Researcher: The target is a HEPN domain-containing protein from Oxalobacteraceae, possibly just one domain of it. The site is a surface of strands and a short loop, and the binder is a nanobody.

Target sequence: MQSHYETYKGWSVSVQVSAHLSCIDIDRELPDYMPRVYVTEHFPGGFRDREVIDGHSYPTTEACIAHGLQTAREYIDRQTGEKKPTKH

Starting nanobody: QVQLQESGGGLVQAGGSLRLSCAASGYTVSNKLMGWYRQAPGKEREFVAAILRLGFTHYADSVKGRFTISRDNAKNTVYLQMNSLKPEDTAVYYCAAKESVNSDKIYWGQGTQVTVSS

Backbone model:
Amino acid sequence: MQSHYETYKGWSVSVQVSAHLSCIDIDRELPDYMPRVYVTEHFPGGFRDREVIDGHSYPTTEACIAHGLQTAREYIDRQTGEKKPTKH
Amino acid sequence: QVQLQESGGGLVQAGGSLRLSCAASGYTVSNKLMGWYRQAPGKEREFVAAILRLGFTHYADSVKGRFTISRDNAKNTVYLQMNSLKPEDTAVYYCAAKESVNSDKIYWGQGTQVTVSS
Repeated sequence: MQSHYETYKGWSVSVQVSAHLSCIDIDRELPDYMPRVYVTEHFPGGFRDREVIDGHSYPTTEACIAHGLQTAREYIDRQTGEKKPTKH
Repeated sequence: QVQLQESGGGLVQAGGSLRLSCAASGYTVSNKLMGWYRQAPGKEREFVAAILRLGFTHYADSVKGRFTISRDNAKNTVYLQMNSLKPEDTAVYYCAAKESVNSDKIYWGQGTQVTVSS
């Protein structure tokens, strides 16, 4: 089971690849990968985490992780409401 | 029903080590967001370390390389190994456990005192 961790704007981001070997496409028996995306905000009075739903499957583990990370970063951006990264 | 019991605190000389334990009851520690916070007198509580649902760890900058958080699912316990202790690490250390993902509920222990003398 493949997973990825990074920090983004002070949040912890975890993405786990979930493999589905079901026959979603009867003509092709290919694995579909769905990301399980967790974001964790750390602050002085505690921590808060959320599972962020991507809702899509991807043909490779690499694409699964990349899209899960993008979904996490977009979620964090909406939560901070910020359009100004640390560089100006 | 949920109880987090910290232990392992005490008095130690600078440069020394301590291991804190957080034993949980009514709460299974596996695959949970858990962590350690500390509060020195007259200061705000601050984040120290977290172990995430997938087992990744995150540390405050002030403790990176010196402290290690770990989890023993068989003992239902989370640990904080504290090495190279400094007087500024003196604080009450609290175990924190998130009830579930997406919930705002955090369970807190009663705290254990760590005192680092020069």

Modeller: All structures and binding effects here are predictions from modelled interfaces, not measurements. Numbering runs sequentially along each chain, with no antibody scheme. Each mutant is compared with the template, the best design so far.

Researcher: Could changing the nanobody's leucine 54 to tyrosine, in CDR2, cost it some grip?

Modeller: Yes, the predicted grip loosens. Leucine rests against the target's Ser14, Gln16 and Tyr38. The mutant has no reliable pose, so it is only an inference that the ring is too bulky there.

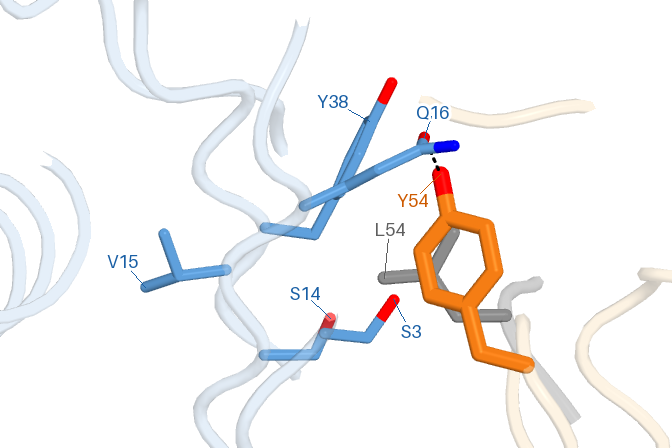
Leucine 54 to tyrosine, with the old side chain gray, the new one orange, and target residues including Ser14, Gln16 and Tyr38 blue. Dashes in these pictures mark polar contacts in a single prediction; the discussion ignores those that don't recur across predictions.

Researcher: Is valine 101 to isoleucine, in CDR3, better, worse or a tie?

Modeller: Better, as modelled. Both side chains lie against the target's Tyr38, Asp49, Arg50 and Glu51. Isoleucine keeps the branched shape and adds a carbon, probably filling that space more fully. This mutant becomes the template.

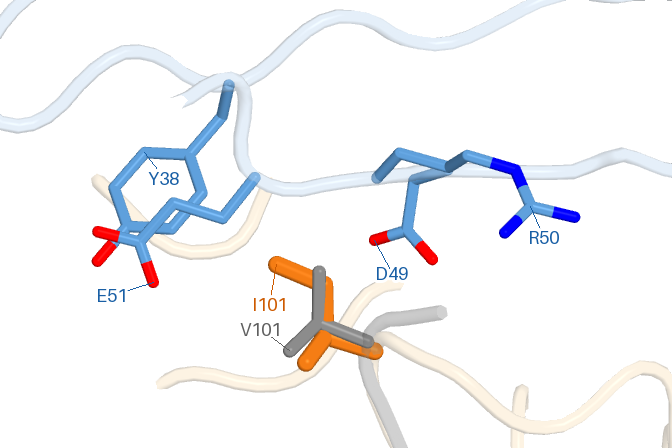
Valine 101 to isoleucine beside target Tyr38, Asp49, Arg50 and Glu51.

Researcher: Does alanine 96 to tyrosine, also in CDR3, outperform the template?

Modeller: No, it is predicted to underperform badly. Alanine's methyl group touches the target's Phe47, and the mutant cannot be placed with confidence. There may be no room for another ring.

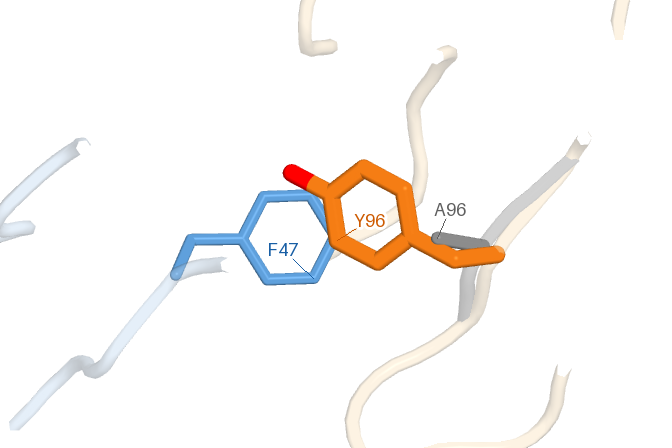
Alanine 96 to tyrosine, laid onto the earlier design's pose, near target Phe47.

Researcher: Does arginine 53 to phenylalanine, in CDR2, do anything to binding?

Modeller: Yes, it greatly weakens predicted binding. Arginine lies against the target's Tyr38 and forms a salt bridge with Asp49. Phenylalanine cannot supply that charge pairing, which may be why no dependable pose emerges.

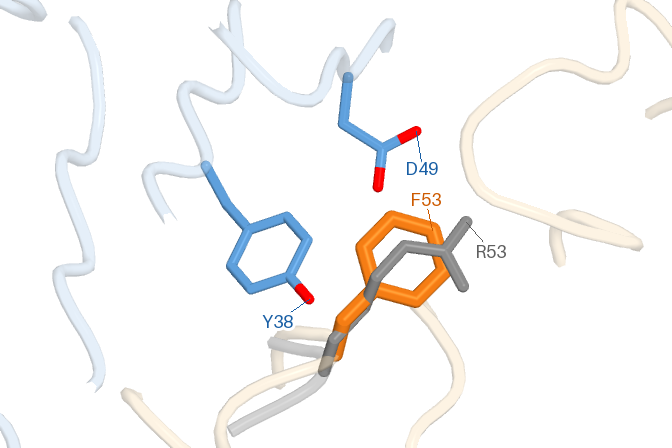
Arginine 53 to phenylalanine, overlaid on the earlier design's pose, near target Tyr38 and Asp49.

Researcher: How does leucine 33 to methionine, in CDR1, alter the interaction?

Modeller: The computed interaction is sharply diminished, and the pose becomes uncertain. Leucine nestles among the target's Thr40, Phe47 and Asp49. Methionine is also hydrophobic but longer and unbranched, so shape probably matters here.

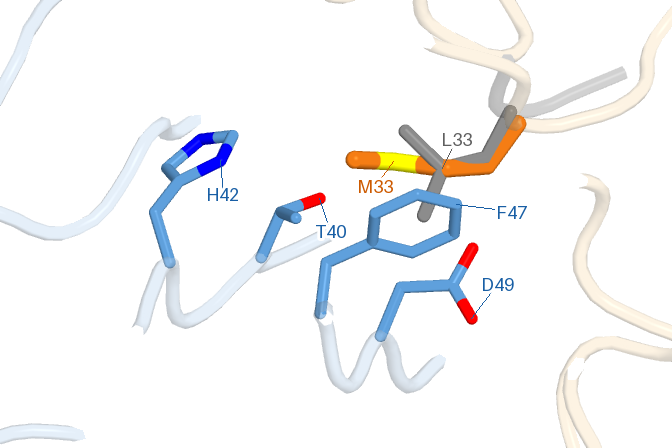
Leucine 33 to methionine among target Thr40, His42, Phe47 and Asp49.

Researcher: Could histidine 58 to threonine in CDR2, together with isoleucine 101 to tyrosine, loosen the grip?

Modeller: Yes, severely, in the prediction. Histidine hydrogen-bonds to the target's Tyr5 and touches His42. Threonine may fall short of them, or tyrosine may overfill isoleucine's place. With both changed and no trustworthy pose, neither can be singled out.

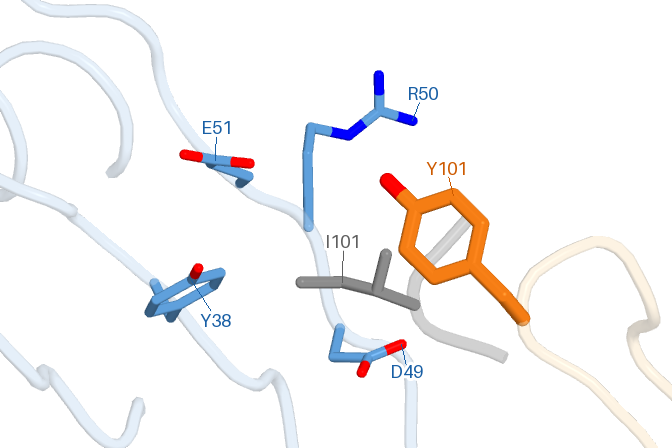
Isoleucine 101 to tyrosine beside target Tyr38, Asp49, Arg50 and Glu51.

Researcher: How would you rate phenylalanine 56 to threonine plus histidine 58 to serine, both in CDR2?

Modeller: Far worse, by prediction, with no settled binding arrangement. Phenylalanine covers the target's Ser3, His4, Tyr5 and Ser14, and histidine also engages Tyr5. Shrinking both plausibly leaves that patch uncovered, though their shares are unknown.

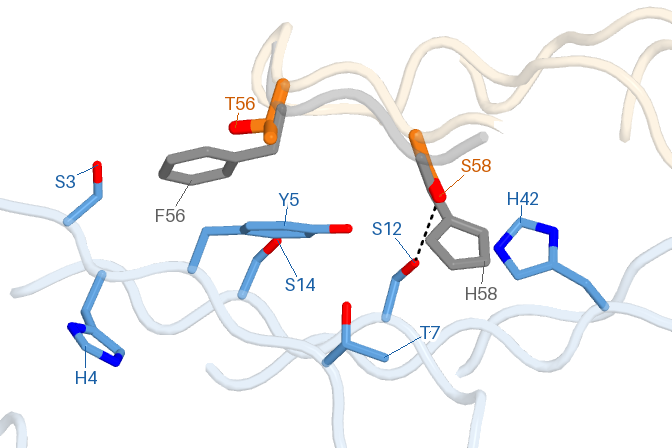
Phenylalanine 56 to threonine and histidine 58 to serine near target Ser3, His4, Tyr5, Ser14 and His42.

Researcher: Does leucine 52 to isoleucine, in CDR2, beat the template?

Modeller: No, it is expected to fall far behind. Leucine contacts the target's Tyr5 and Thr40, while the mutant finds no convincing pose. Isoleucine is the same size, so its branching next to the backbone may be the difficulty.

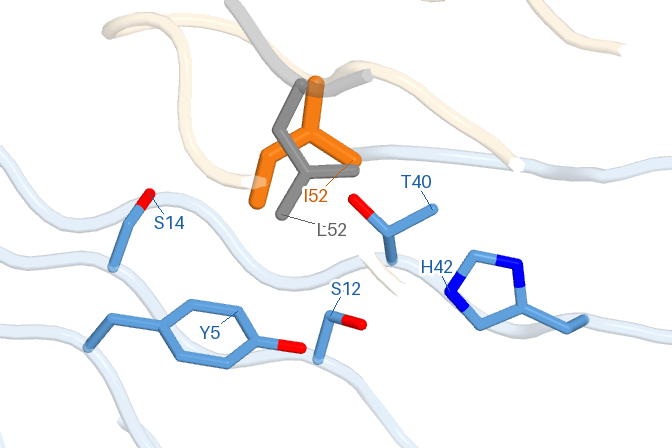
Leucine 52 to isoleucine near target Tyr5, Ser12 and Thr40.

Researcher: Does leucine 52 to glutamate make any difference?

Modeller: Not really, it is predicted to be neutral. Glutamate trades leucine's packing for a hydrogen bond to the target's Ser12, and the nanobody's Lys98 gains contact with target Phe47. Meanwhile the nanobody loses Arg53's salt bridge, Leu54's contact with target Ser14 and His58's bond to target Tyr5. Gains and losses seem to cancel, so that salt bridge is not indispensable. Leucine stays.

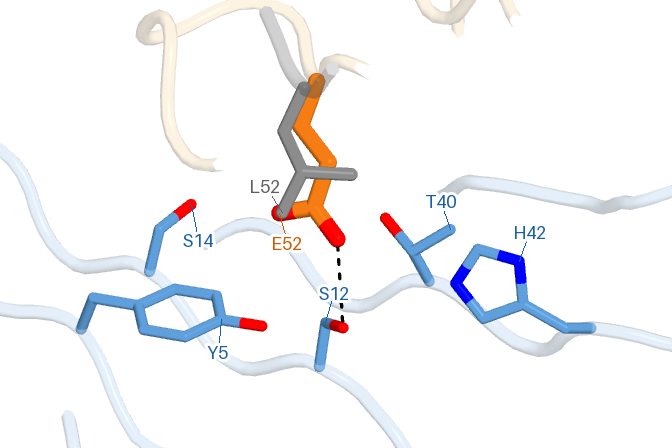
Leucine 52 to glutamate near target Tyr5, Ser12 and Thr40.

Researcher: What do leucine 33 to isoleucine and leucine 54 to methionine do together?

Modeller: They greatly diminish the modelled interaction and leave the pose unresolved. One leucine sits by the target's Phe47, the other by Tyr38. Both substitutions preserve hydrophobicity while changing shape, and either could be responsible.

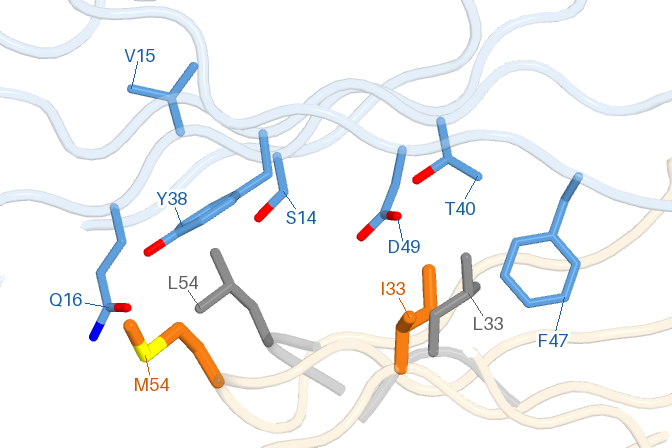
Leucine 33 to isoleucine and leucine 54 to methionine near target Gln16, Tyr38, Thr40 and Phe47.

Researcher: Could alanine 97 to glutamate, in CDR3, cost any grip?

Modeller: Yes, much of the predicted grip goes, along with any clear pose. Alanine only grazes the target's Phe47, so contacts don't explain this. The larger, charged side chain might disturb the nanobody's own loop.

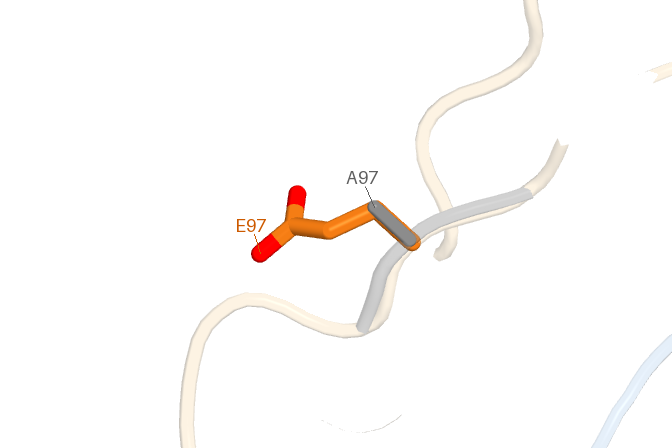
Alanine 97 to glutamate, laid onto the earlier design's pose, with no target residue close enough to draw.

Researcher: Better, worse or level: histidine 58 to glutamate with isoleucine 106 to leucine, in CDR3?

Modeller: Better, according to the model. Glutamate keeps the hydrogen bond to the target's Tyr5 and adds bonds to Ser12 and His42, polar partners that suit a carboxylate. Leucine lies on target Gly46 and Phe47, as isoleucine does. The nanobody's Leu33 and Lys98 also pick up contact with target Arg48. Neither substitution is isolated, and both enter the template.

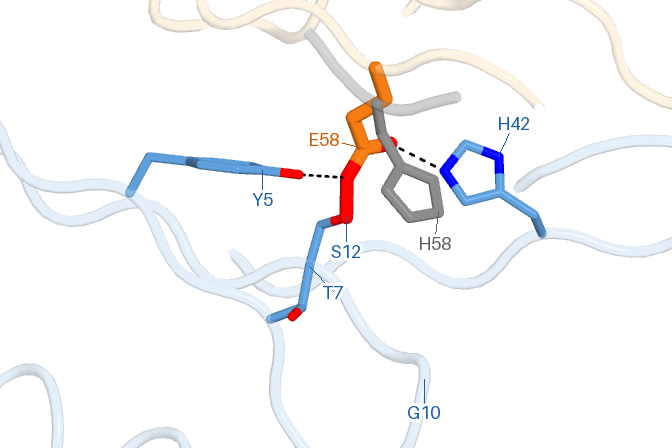
Histidine 58 to glutamate near target Tyr5, Ser12 and His42.

Researcher: Does glycine 35 to isoleucine in CDR1, with leucine 106 to valine, improve on that?

Modeller: No, it is computed to do far worse, without a credible pose. Glycine only brushes the target's Phe47, but isoleucine might crowd it, while valine might cover it less well than leucine. The effects cannot be separated.

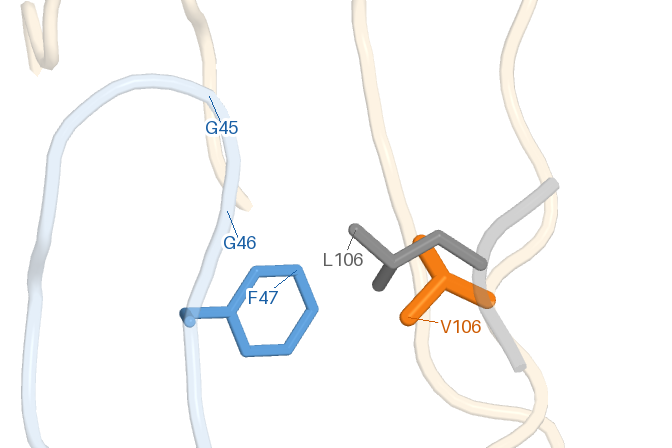
Leucine 106 to valine beside target Gly45, Gly46 and Phe47.

Researcher: Does glutamate 58 to glycine affect binding?

Modeller: Yes, predicted binding drops steeply and the placement is unreliable. Glycine leaves no side chain to reach the target's Tyr5, Ser12 or His42, and it may also make the backbone too flexible.

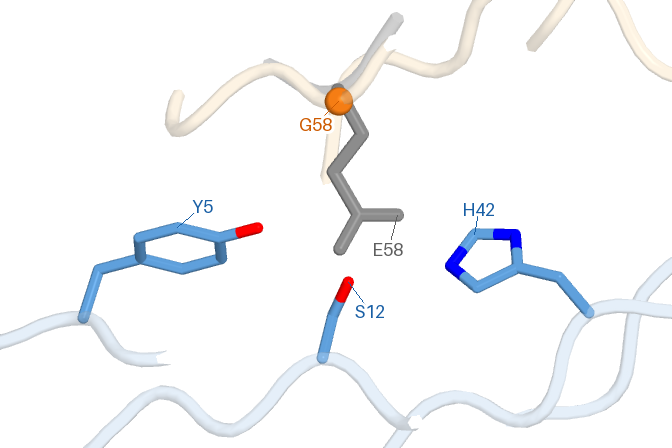
Glutamate 58 to glycine near target Tyr5, Ser12 and His42.

Researcher: How does lysine 98 to serine, in CDR3, change the interaction?

Modeller: The predicted interaction is enhanced. Lysine forms a salt bridge with the target's Asp49, but also holds its positive charge near Arg50. Serine has neither feature and makes only glancing contact. The nanobody's Asn102 gains hydrogen bonds to the backbone of target Asp49 and Glu51, although its Trp108 leaves target Gly45. Less repulsion and a better-seated loop probably outweigh the lost bridge. Serine joins the template.

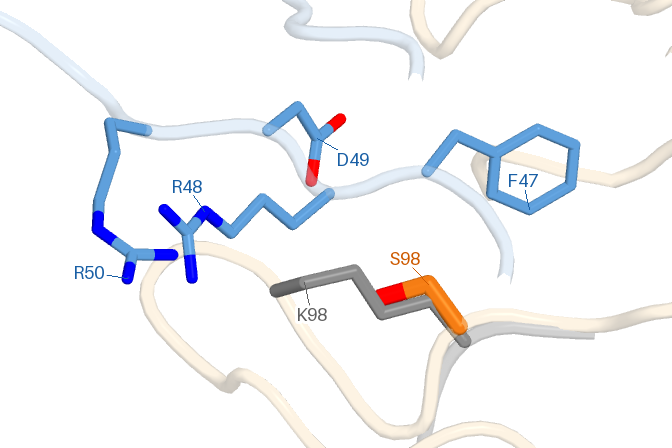
Lysine 98 to serine near target Phe47, Arg48, Asp49 and Arg50.

Researcher: Could glutamate 58 to lysine loosen the hold?

Modeller: No, the modelled hold stays about the same. Lysine gives up glutamate's hydrogen bonds and simply rests against the target's His42. Given the glycine result, reach may matter more here than charge or those particular bonds. Glutamate is retained.

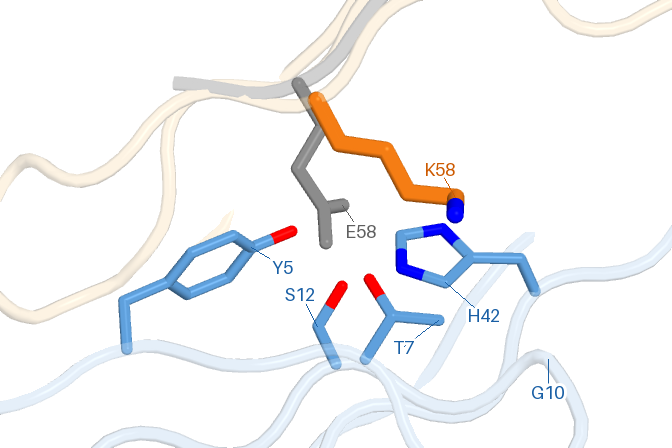
Glutamate 58 to lysine near target Tyr5, Ser12 and His42.

Researcher: Where do you place aspartate 104 to proline with leucine 106 to glutamine, both in CDR3?

Modeller: It is a predicted tie. Proline replaces salt bridges to the target's Arg48 and Arg50 with packing against Arg48. Glutamine keeps leucine's contacts and adds a hydrogen bond to the backbone of target Phe47. The nanobody's Ile101 and Asn102 lose touch with target Glu51. The changes may offset each other, and the template stands.

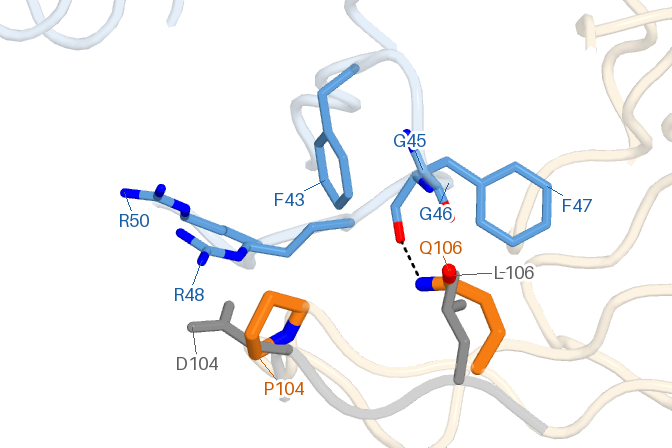
Aspartate 104 to proline and leucine 106 to glutamine near target Gly46, Phe47, Arg48 and Arg50.

Researcher: Does phenylalanine 56 to leucine surpass the template?

Modeller: No, it underperforms in the prediction. Leucine keeps the target's Tyr5 but loses Ser3, His4 and Ser14. The nanobody's Leu52 and Glu58 also stop packing against Tyr5, and its Leu54 against Ser14. The broad ring seems both to cover these strands and to support its neighbours.

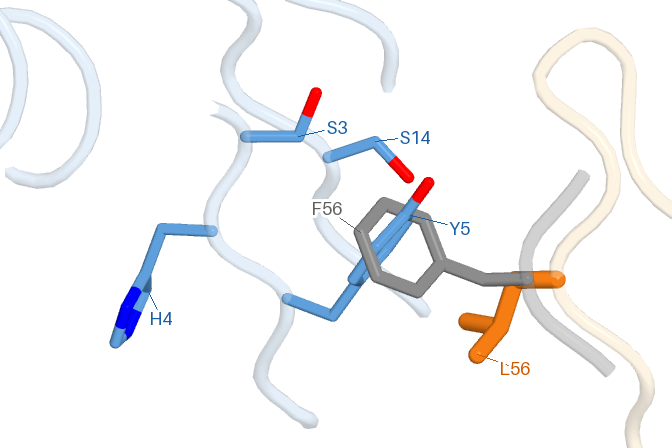
Phenylalanine 56 to leucine near target Ser3, His4, Tyr5 and Ser14.

Researcher: Does alanine 96 to glutamine have any effect?

Modeller: Yes, it weakens computed binding. Glutamine still touches the target's Phe47 and adds a hydrogen bond to its backbone, and the nanobody's own Phe47 now meets that residue too. But the nanobody's Leu106 loses target Gly46 and Phe47. As with tyrosine, extra bulk seems to be the problem, so alanine stays.

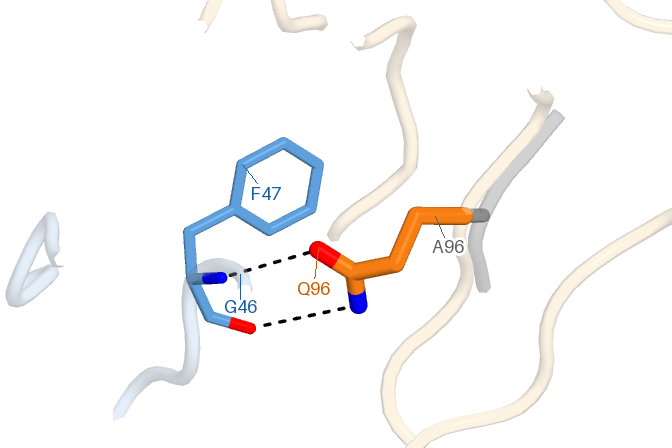
Alanine 96 to glutamine beside target Gly46 and Phe47.

Researcher: Which design is best overall?

Modeller: The one combining histidine 58 to glutamate, lysine 98 to serine, valine 101 to isoleucine and isoleucine 106 to leucine. It is predicted to bind far better than the start, with a confidently modelled interface.

Final nanobody: QVQLQESGGGLVQAGGSLRLSCAASGYTVSNKLMGWYRQAPGKEREFVAAILRLGFTEYADSVKGRFTISRDNAKNTVYLQMNSLKPEDTAVYYCAASESINSDKLYWGQGTQVTVSS

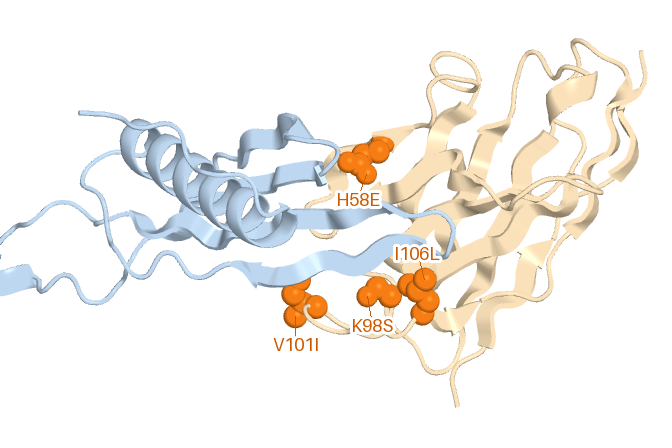
The whole final complex, with the target pale blue, the nanobody pale orange and side chains that differ from the start as orange spheres.

Researcher: What does this target want from a binder?

Modeller: The predictions favor a close fit around the target's Phe47, made by the nanobody's Leu33, Ala50, Ala96 and Leu106, with framework Tyr37 bonding to the nearby target backbone. Around the target's Tyr5 and His42, they favor a broad ring at binder position 56 and a long, polar side chain at 58. Leucine suits 52, although glutamate ties, and Leu54 and Arg53 suit the area by target Tyr38.

Along the target's Arg48 to Glu51, they favor isoleucine at binder position 101, a small neutral residue at 98 and Asn102's backbone bonds. Asp104 pairs with the target's arginines but appears replaceable, at least alongside glutamine at 106.

They disfavor bulk at binder position 96, tyrosine at 54, phenylalanine at 53, glutamate at 97 and shrinking 56 or stripping 58. Even mild-looking substitutions for the leucines at 33 and 52 can be costly, and a new hydrogen bond is not expected to help if it displaces neighbouring packing.